User: The target is a calcium-binding protein from an unclassified Nostoc.

Target sequence: MNQPDILTDYQIGEDDLAFQKQQLGIDIFNFQKGNSGNLAGNSNVLVLLDSFPNAAAAAKAIADNNAITSDRGLFVYFNTTLGFSRVVFSQDLSDGGAISVLGNLTNQTDPANLALFSSGDFTLT

Starting antibody Fv, with heavy (HC) and light (LC) chains each numbered sequentially: VH: EVKLVESGGGLVQPGGSRKLSCAASGFTFSNYHMAWVRQAPGKGPEWVAFINLNETVSYYADTVTGRFTISRENAKNTLYLEMSSLRSEDTAMYYCARIYDDDTDNLLMDYWGQGTSVTVSS VL: DVVMTQTPLSLPVSLGDQASISCRSSQSLLGSNGYTYLHWYLQKPGQSPKLLIYKVSNRVSGVPDRFSGSGSGTDFTLKISRVEAEDLGVYFCSQTGGVPPTFGGGTKLEIK

Predicted structure:
């Protein structure tokens, strides 16, 4: 059993979330933010402005959007069951590939704050 | 080692009140969601209540909604269940349980305490 | 609520026998992410339940390999290849795929 990282004090726009290229199989991030049904293209970092009860529901909303063609990637969503935002890795965003919850942003308890995310919040090392 | 120790049970009259406590040790309490689960004699467990790690969200089984309150004090590593308007069907062993939030969307009750018995006389 | 039904209610065995315990859920436990949220607990006499197997077939660390879980959808099985005295007690299946989490009524594994 693996547990997500717990980030109790993440500051959007000031801190960054760091990820290893080798672990994700991603060489460069391409960022998009919006409601899951409004996103399109092959961006591999998606910040969802709509909320979901779990990571599987968020992944399904991405996969059900035929305009999204992305492969491996990250998404961030507000979890309505747990009351905070989460960072999730997907093996295949467009087709609902296997997911792994990487981080819980437990101070991010207001879903409206997801609109503050930008590409600067995500770093590949 | 993970350790959960419940207390506060006993005999109570119908309509009465009782407050249960659960003392946690051996893990970082504030990193885990917690639950209360009860088990009537000879029956399977029944989930009672859930509280998230920072107290922003709580949920209750329909059978206890409006009568029970889950709370926690992270500074004291303690989980609570306040029970009111108790009924004979609330008679059970009450366990606190740690919830392991794994990376697959699973909220798994991975450690249970020893339990404290609540008996509501009919 | 997802109803979990276990059979048999009581399973008398001799030590060294194979044991097989069935659990059926009222709806599929397969999530849209491909994981199946069916778990097994053992409650030894006078003790609280302890997690044995999670997500159908994954043994908790320290659980002997004579325990195996299988199944999909709504039908699941726990097998014990050679029952030992320490295996006696009540086995519960549990699901975390639906809200709320629910448990079966139990199967008592006991000596003939």

Expert: All structures and effects here come from computational prediction, and none is confirmed by experiment.

User: What does HC p.Tyr32Phe + LC p.Pro100Gln do?

Expert: This variant is expected to enhance affinity and becomes the baseline. HC Tyr32 in CDR-H1 rests against target Gln3, whereas phenylalanine, lacking the hydroxyl, only grazes it. LC position 100 in CDR-L3 makes no lasting target contact with either residue. The contacts do not explain the gain.

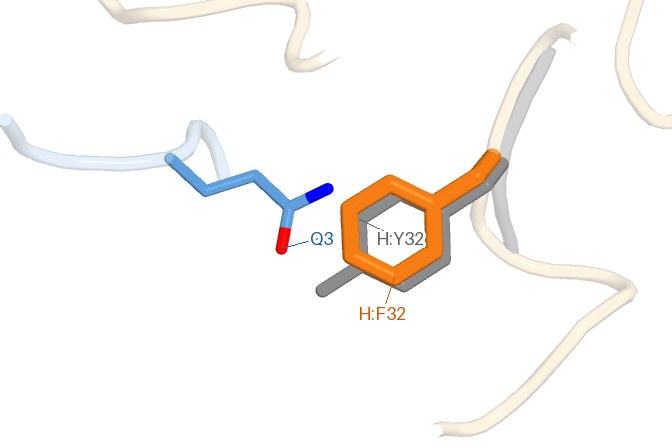
HC p.Tyr32Phe beside target Gln3, with the old side chain gray, the new one orange and the target blue. Throughout, dashed lines are the polar contacts of just the one model drawn; the description keeps to bonds found in a majority of the models.

User: What about HC p.Glu55Ala + LC p.Gly31Arg?

Expert: Predicted affinity is essentially unchanged, so neither mutation is kept. HC position 55 in CDR-H2 stays off the target. The arginine in CDR-L1 reaches target Asn54 and Ala56, but only faintly, while HC Asp103 loses its packing against target Val101.

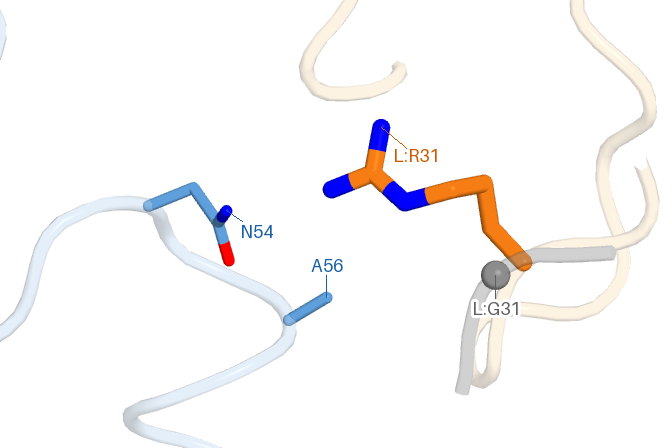
LC p.Gly31Arg with target Asn54 and Ala56.

User: And HC p.Asn54Gly + HC p.Asp103Glu?

Expert: The pair is expected to reduce affinity, and the baseline stands. HC Asn54 hydrogen-bonds to the backbone of target Thr106, a link that glycine loses. In CDR-H3, Glu103 preserves the backbone bonds to target Asn2 and Val101 and the bond to Ser100. It adds a bond to Asn2 but stops packing against Val101. Either loss could be responsible.

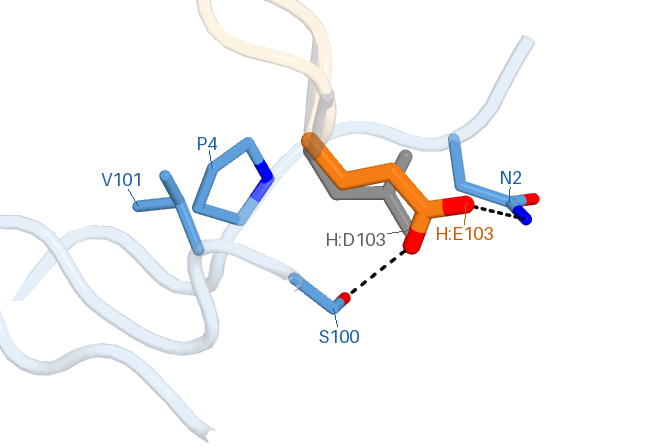
HC p.Asp103Glu among target Asn2, Pro4, Ser100 and Val101.

User: How does HC p.Asn106Leu + LC p.Gly31Arg + LC p.Thr96Ser + LC p.Pro101Ser fare?

Expert: Together they are expected to enhance affinity, and all four enter the baseline. None of these positions, in CDR-H3, CDR-L1 and CDR-L3, engages the target consistently before or after, and LC Asn33 even loses its packing against target Ala56 and Ile99. An effect on loop shape is possible, but the contacts offer no explanation.

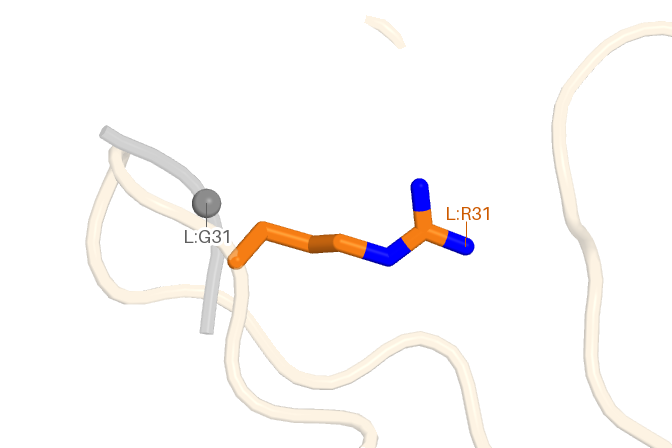
LC p.Gly31Arg, with no target residue near enough to be drawn.

User: What happens with HC p.Ser58Thr + HC p.Met109Leu?

Expert: No real shift in affinity is expected, and the baseline stays. Both are conservative substitutions, in CDR-H2 and CDR-H3 respectively, and neither the old nor the new side chains hold a contact with the target.

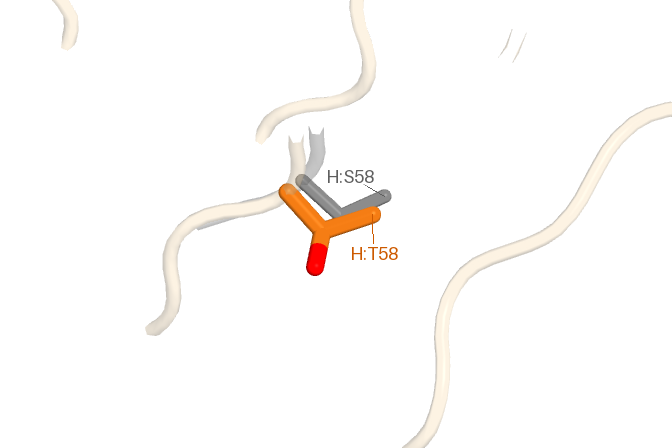
HC p.Ser58Thr, with no target residue in drawing range.

User: And HC p.Glu55Ala + HC p.Leu108Ile + HC p.Met109Leu + LC p.Gly97Leu?

Expert: This combination is expected to enhance affinity and is carried forward as the baseline. HC Leu108 lies against target Met1, which isoleucine merely brushes, and the other mutated positions remain off the target. The gains appear elsewhere: HC Leu106 now meets Met1, a good hydrophobic partner, while LC Arg31 settles against target Asn54 and LC Asn33 against target Ala56. The loops may sit better as a group, though no single mutation can take the credit.

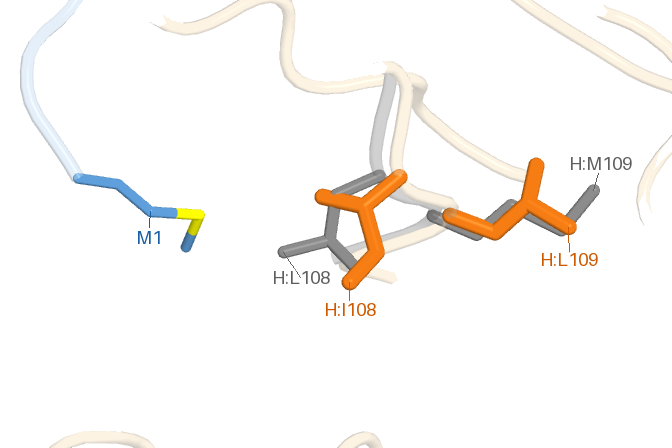
HC p.Leu108Ile + HC p.Met109Leu near target Met1.

User: What is the effect of HC p.Thr56Leu + LC p.Asn33Ser?

Expert: They are expected to reduce affinity and are not kept. HC Thr56 only skims target Gly83 and Thr109, and leucine makes firmer contact with Thr109. However, LC Asn33 spans target Ala56 and Ile99, while the shorter serine reaches only Ile99. LC Arg31 also lets go of target Asn54, so the weaker CDR-L1 contact may outweigh the gain.

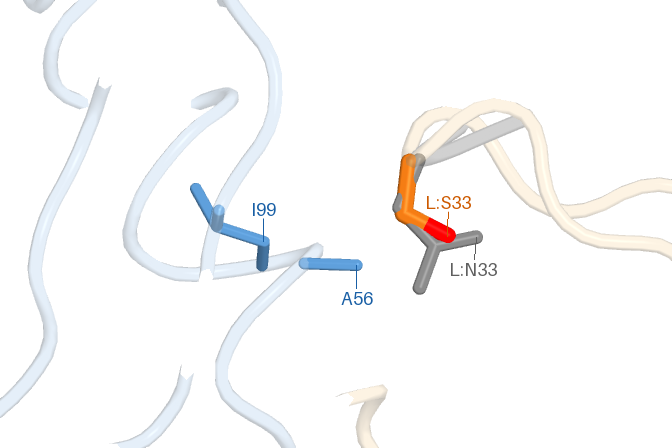
LC p.Asn33Ser with target Ala56 and Ile99.

User: What about HC p.Thr56Asn + HC p.Tyr59Pro + HC p.Asp105Ile + LC p.Arg31Leu?

Expert: These are expected to reduce affinity sharply, so the baseline holds. No reliable complex is predicted, leaving only the old contacts to reason from. HC Asp105 forms a salt bridge with target Arg86 and hydrogen-bonds to the backbone of Ala55 and Ala56, which an isoleucine side chain cannot do. Proline likewise cannot replace the bonds from HC Tyr59 to the backbone of target Thr80 and Thr81. These losses probably matter more than the lighter contacts of HC Thr56 and LC Arg31.

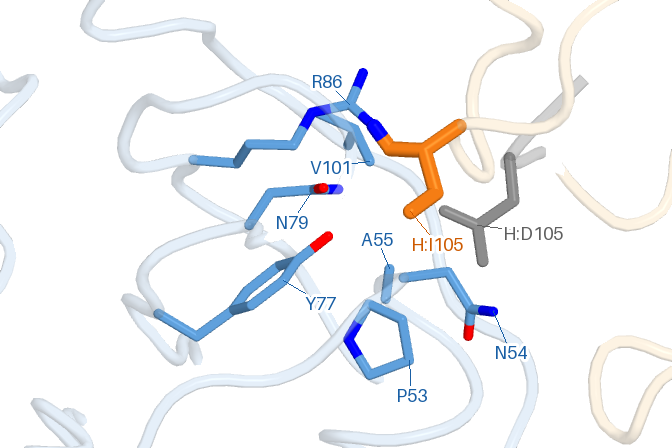
HC p.Asp105Ile with target residues including Asn54, Ala55 and Arg86.

User: How about HC p.Asn31Leu + HC p.Thr56Pro?

Expert: The variant is expected to reduce affinity and is set aside. Leucine in CDR-H1 sits against target Ile6 as asparagine does, so its greater hydrophobicity brings no new partner. Proline gives up the faint contacts of HC Thr56 with target Gly83 and Thr109. It may also constrain CDR-H2, since so small a contact change explains little.

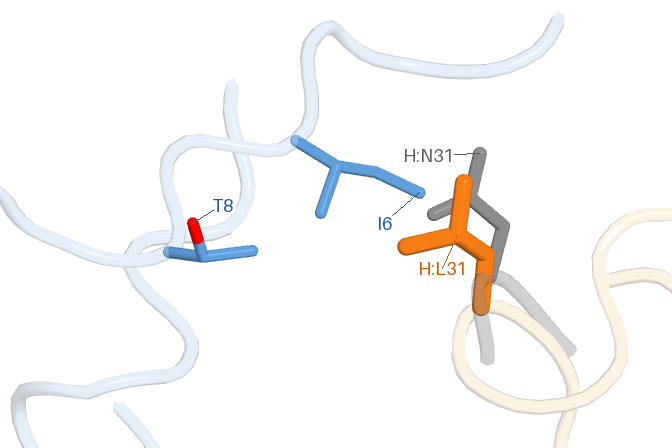
HC p.Asn31Leu near target Ile6 and Thr8.

User: And LC p.Tyr54Phe + LC p.Val99Asp?

Expert: This pair is also expected to reduce affinity, leaving the baseline in place. Framework position LC 54 lies against target Met1 with either ring, and LC position 99 in CDR-L3 grazes target Thr81 with either side chain. Losing a hydroxyl or adding an unpaired charge could be costly, but the contacts show no clear cause.

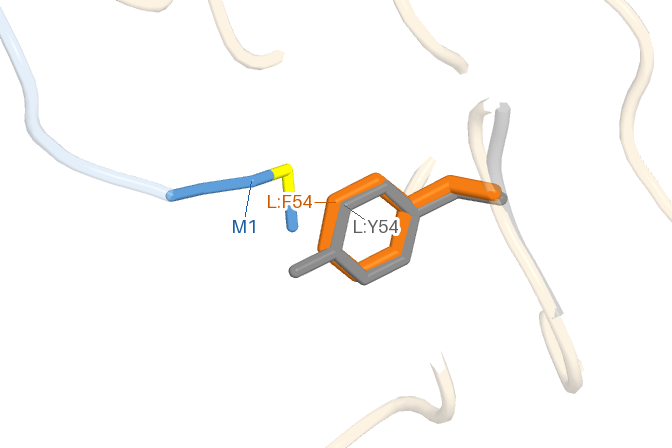
LC p.Tyr54Phe beside target Met1.

User: What comes of HC p.His33Met + HC p.Tyr100Lys + HC p.Asp103Ser + LC p.Ser32Trp?

Expert: They are expected to reduce affinity greatly and are dropped. HC His33 contacts target Leu82 and Phe84, but methionine retains only Leu82. HC Tyr100 lies along target Met1, Asn2 and Gln3 and bonds to the backbone there, whereas lysine just rests on Met1. HC Ser103 keeps the backbone pairing but loses the hydrogen bond to target Ser100 and the packing against Asn2 and Val101.

At LC 32, tryptophan turns a marginal contact into a broad one with target Ala59, Lys60, Ala63 and Gly96. HC Asp101 and Asp102 also gain packing against target Pro4 and Met1, respectively. These additions apparently cannot offset the central losses.

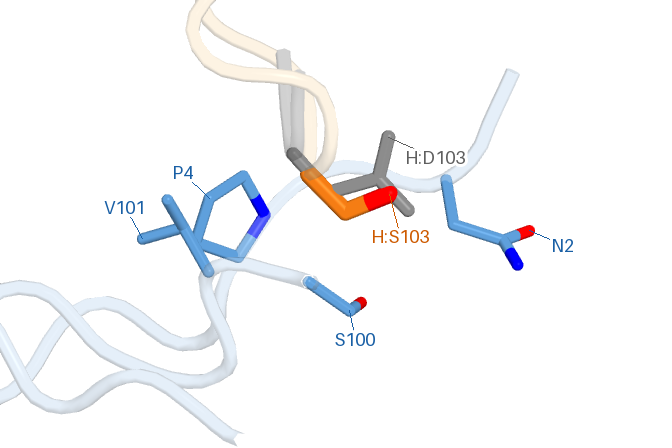
HC p.Asp103Ser among target Asn2, Pro4, Ser100 and Val101.

User: What about HC p.Leu53Ile + HC p.Asp101Gln + HC p.Asp102Phe + LC p.Arg31Tyr?

Expert: A large drop in affinity is expected, and the baseline is retained. The modelled complex is too uncertain to show new contacts. HC Asp101 pairs with target Arg86 and hydrogen-bonds to Asn104, and neutral glutamine cannot form that salt bridge. Phenylalanine adds bulk where HC Asp102 skirts Arg86 and the target's N-terminus. Lost charge is a plausible cause, though the packing of HC Leu53 against target Thr106 and LC Arg31 against target Asn54 may suffer too.

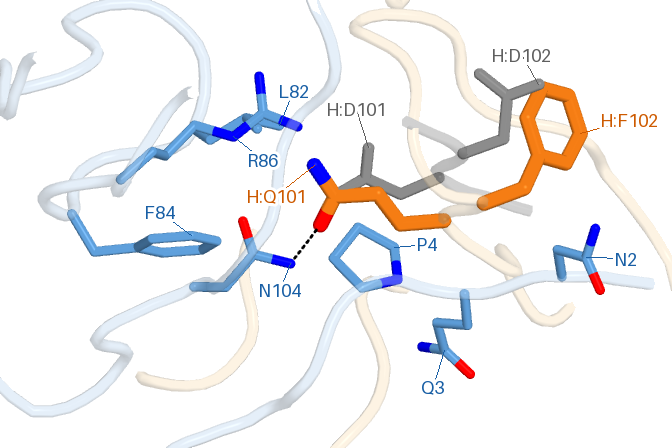
HC p.Asp101Gln + HC p.Asp102Phe with target residues including Pro4, Arg86 and Asn104.

User: And HC p.Leu53Thr + HC p.Leu106Met?

Expert: These mutations are expected to reduce affinity, so neither is adopted. HC Leu53 fits against target Thr106, while the smaller, more polar threonine only brushes Thr106 and Phe84. Methionine preserves the contact of HC 106 with target Met1, and HC Phe32 gains packing against target Gln3. The looser fit at HC 53 is the likelier cause.

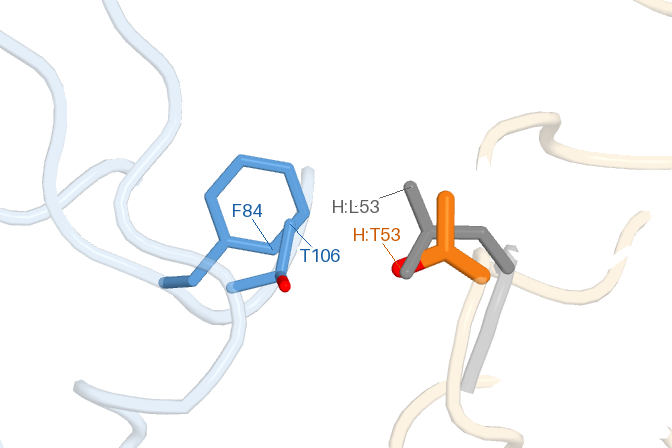
HC p.Leu53Thr with target Phe84 and Thr106.

User: How does HC p.Asn52Ile + HC p.Leu53Tyr + HC p.Tyr59Ser + HC p.Leu107Tyr compare?

Expert: It is expected to reduce affinity severely and does not replace the baseline. No binding arrangement is predicted with confidence. Isoleucine cannot supply the hydrogen bond from HC Asn52 to the backbone of target Leu82, and serine is probably too short to reach target Thr80 and Thr81 as HC Tyr59 does. The new tyrosines may also crowd the sites where HC Leu53 meets target Thr106 and HC Leu107 meets target Leu82.

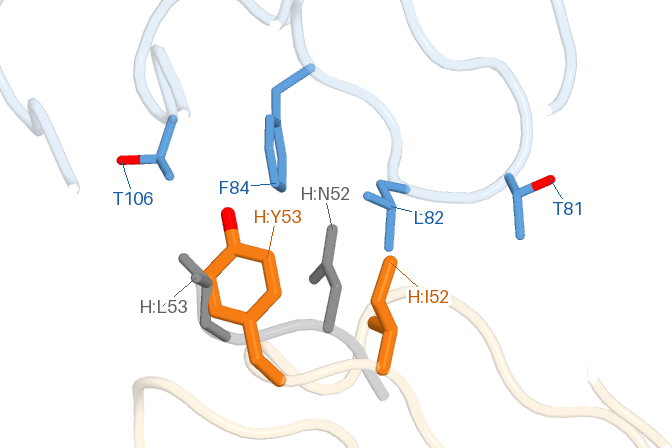
HC p.Leu53Tyr + HC p.Asn52Ile with target Thr81, Leu82, Phe84 and Thr106.

User: What does HC p.Phe32Ile + HC p.Tyr100Asn + HC p.Asp105Asn + LC p.Tyr54Arg do?

Expert: Predicted affinity falls steeply, so the baseline remains. The new contacts cannot be reliably modelled. The variant removes aromatic rings around the target's N-terminus: HC Phe32 near Gln3, HC Tyr100 along Met1 to Gln3, and LC Tyr54 against Met1. Asparagine at HC 105 keeps the shape of aspartate but lacks the charge for target Arg86. Any of these changes could contribute.

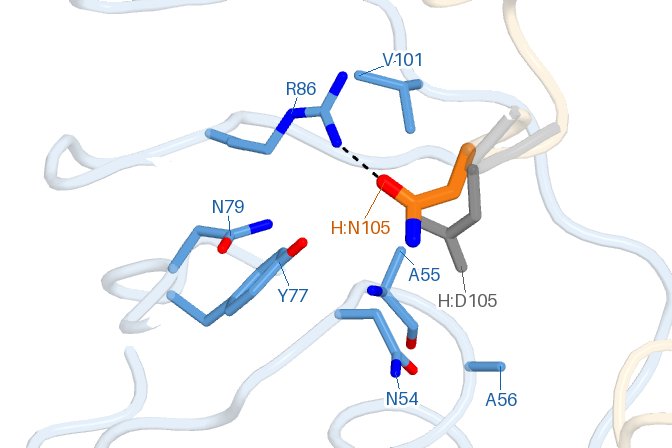
HC p.Asp105Asn with target residues including Ala55, Ala56 and Arg86.

User: And HC p.His33Trp + HC p.Asp103Met?

Expert: The pair is expected to reduce affinity strongly and is discarded. Again the prediction yields no dependable complex. Tryptophan may be too large for the spot HC His33 occupies against target Leu82 and Phe84. Methionine is longer than HC Asp103, which tucks against target Asn2 and Val101, and is a poor hydrogen-bond partner for Ser100.

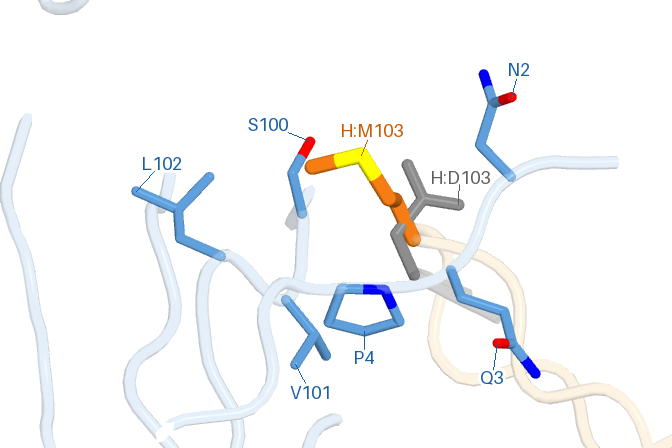
HC p.Asp103Met with target residues including Asn2, Ser100 and Val101.

User: What about HC p.Phe32Tyr + HC p.Asp103Glu + HC p.Ile108Leu + LC p.Arg31Tyr?

Expert: This variant is expected to reduce affinity, and the baseline is unchanged. The reversions at HC 32 and 108 restore packing against target Gln3 and Met1, and HC Asp102 also meets Met1. LC Tyr31 adds a hydrogen bond to target Asn54 and contact with Ala56. However, HC Glu103 bonds to the backbone of target Asn2 instead of to Ser100 and again loses packing against Val101. HC Leu106 also leaves target Met1, and LC Asn33 leaves target Ile99. With such mixed changes, the cause is uncertain.

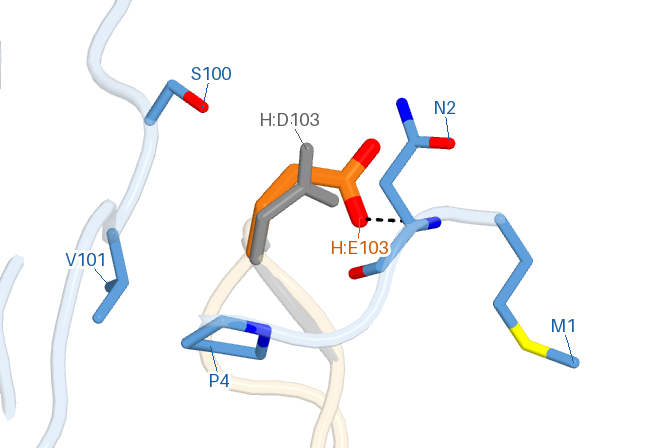
HC p.Asp103Glu with target Met1, Asn2, Pro4, Ser100 and Val101.

User: Which design is best overall, and what does this target want?

Expert: The best is the current baseline, which is expected to enhance affinity greatly over the start. It carries HC p.Tyr32Phe + HC p.Glu55Ala + HC p.Asn106Leu + HC p.Leu108Ile + HC p.Met109Leu + LC p.Gly31Arg + LC p.Thr96Ser + LC p.Gly97Leu + LC p.Pro100Gln + LC p.Pro101Ser.

Its sequence: VH: EVKLVESGGGLVQPGGSRKLSCAASGFTFSNFHMAWVRQAPGKGPEWVAFINLNATVSYYADTVTGRFTISRENAKNTLYLEMSSLRSEDTAMYYCARIYDDDTDLLILDYWGQGTSVTVSS VL: DVVMTQTPLSLPVSLGDQASISCRSSQSLLRSNGYTYLHWYLQKPGQSPKLLIYKVSNRVSGVPDRFSGSGSGTDFTLKISRVEAEDLGVYFCSQSLGVQSTFGGGTKLEIK

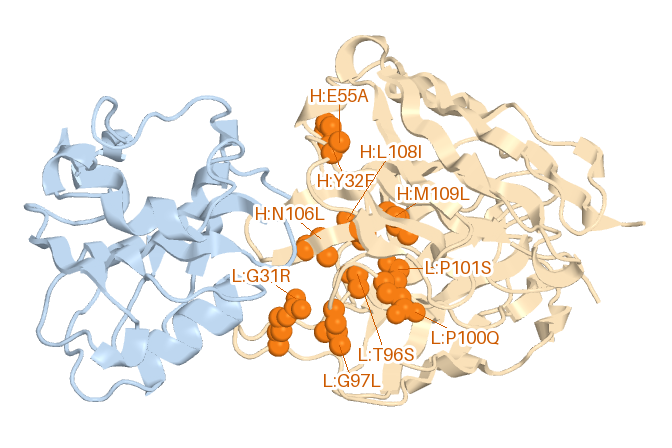
The final complex, with the target pale blue, the binder pale orange and side chains that differ from the start as orange spheres.

The predictions favor keeping the heavy-chain core: negative charge at HC Asp101 and Asp105 for target Arg86, and the short, polar HC Asp103 beside target Asn2, Ser100 and Val101. The target's N-terminus suits aromatic and hydrophobic partners, namely HC Tyr100, HC Leu106 and LC Tyr54. Target Leu82 and Phe84 suit the compact ring of HC His33, with HC Leu107 also covering Leu82. HC Asn52, Asn54 and Tyr59 supply hydrogen bonds to the target backbone, while HC Leu53 and LC Asn33 provide packing.

The predicted gains come from changes at the edge of the interface or away from it. Because mutations always come in groups, individual roles remain inferences, but the predictions argue against neutralizing the CDR-H3 aspartates, resizing the central side chains or giving up bonds to the target backbone.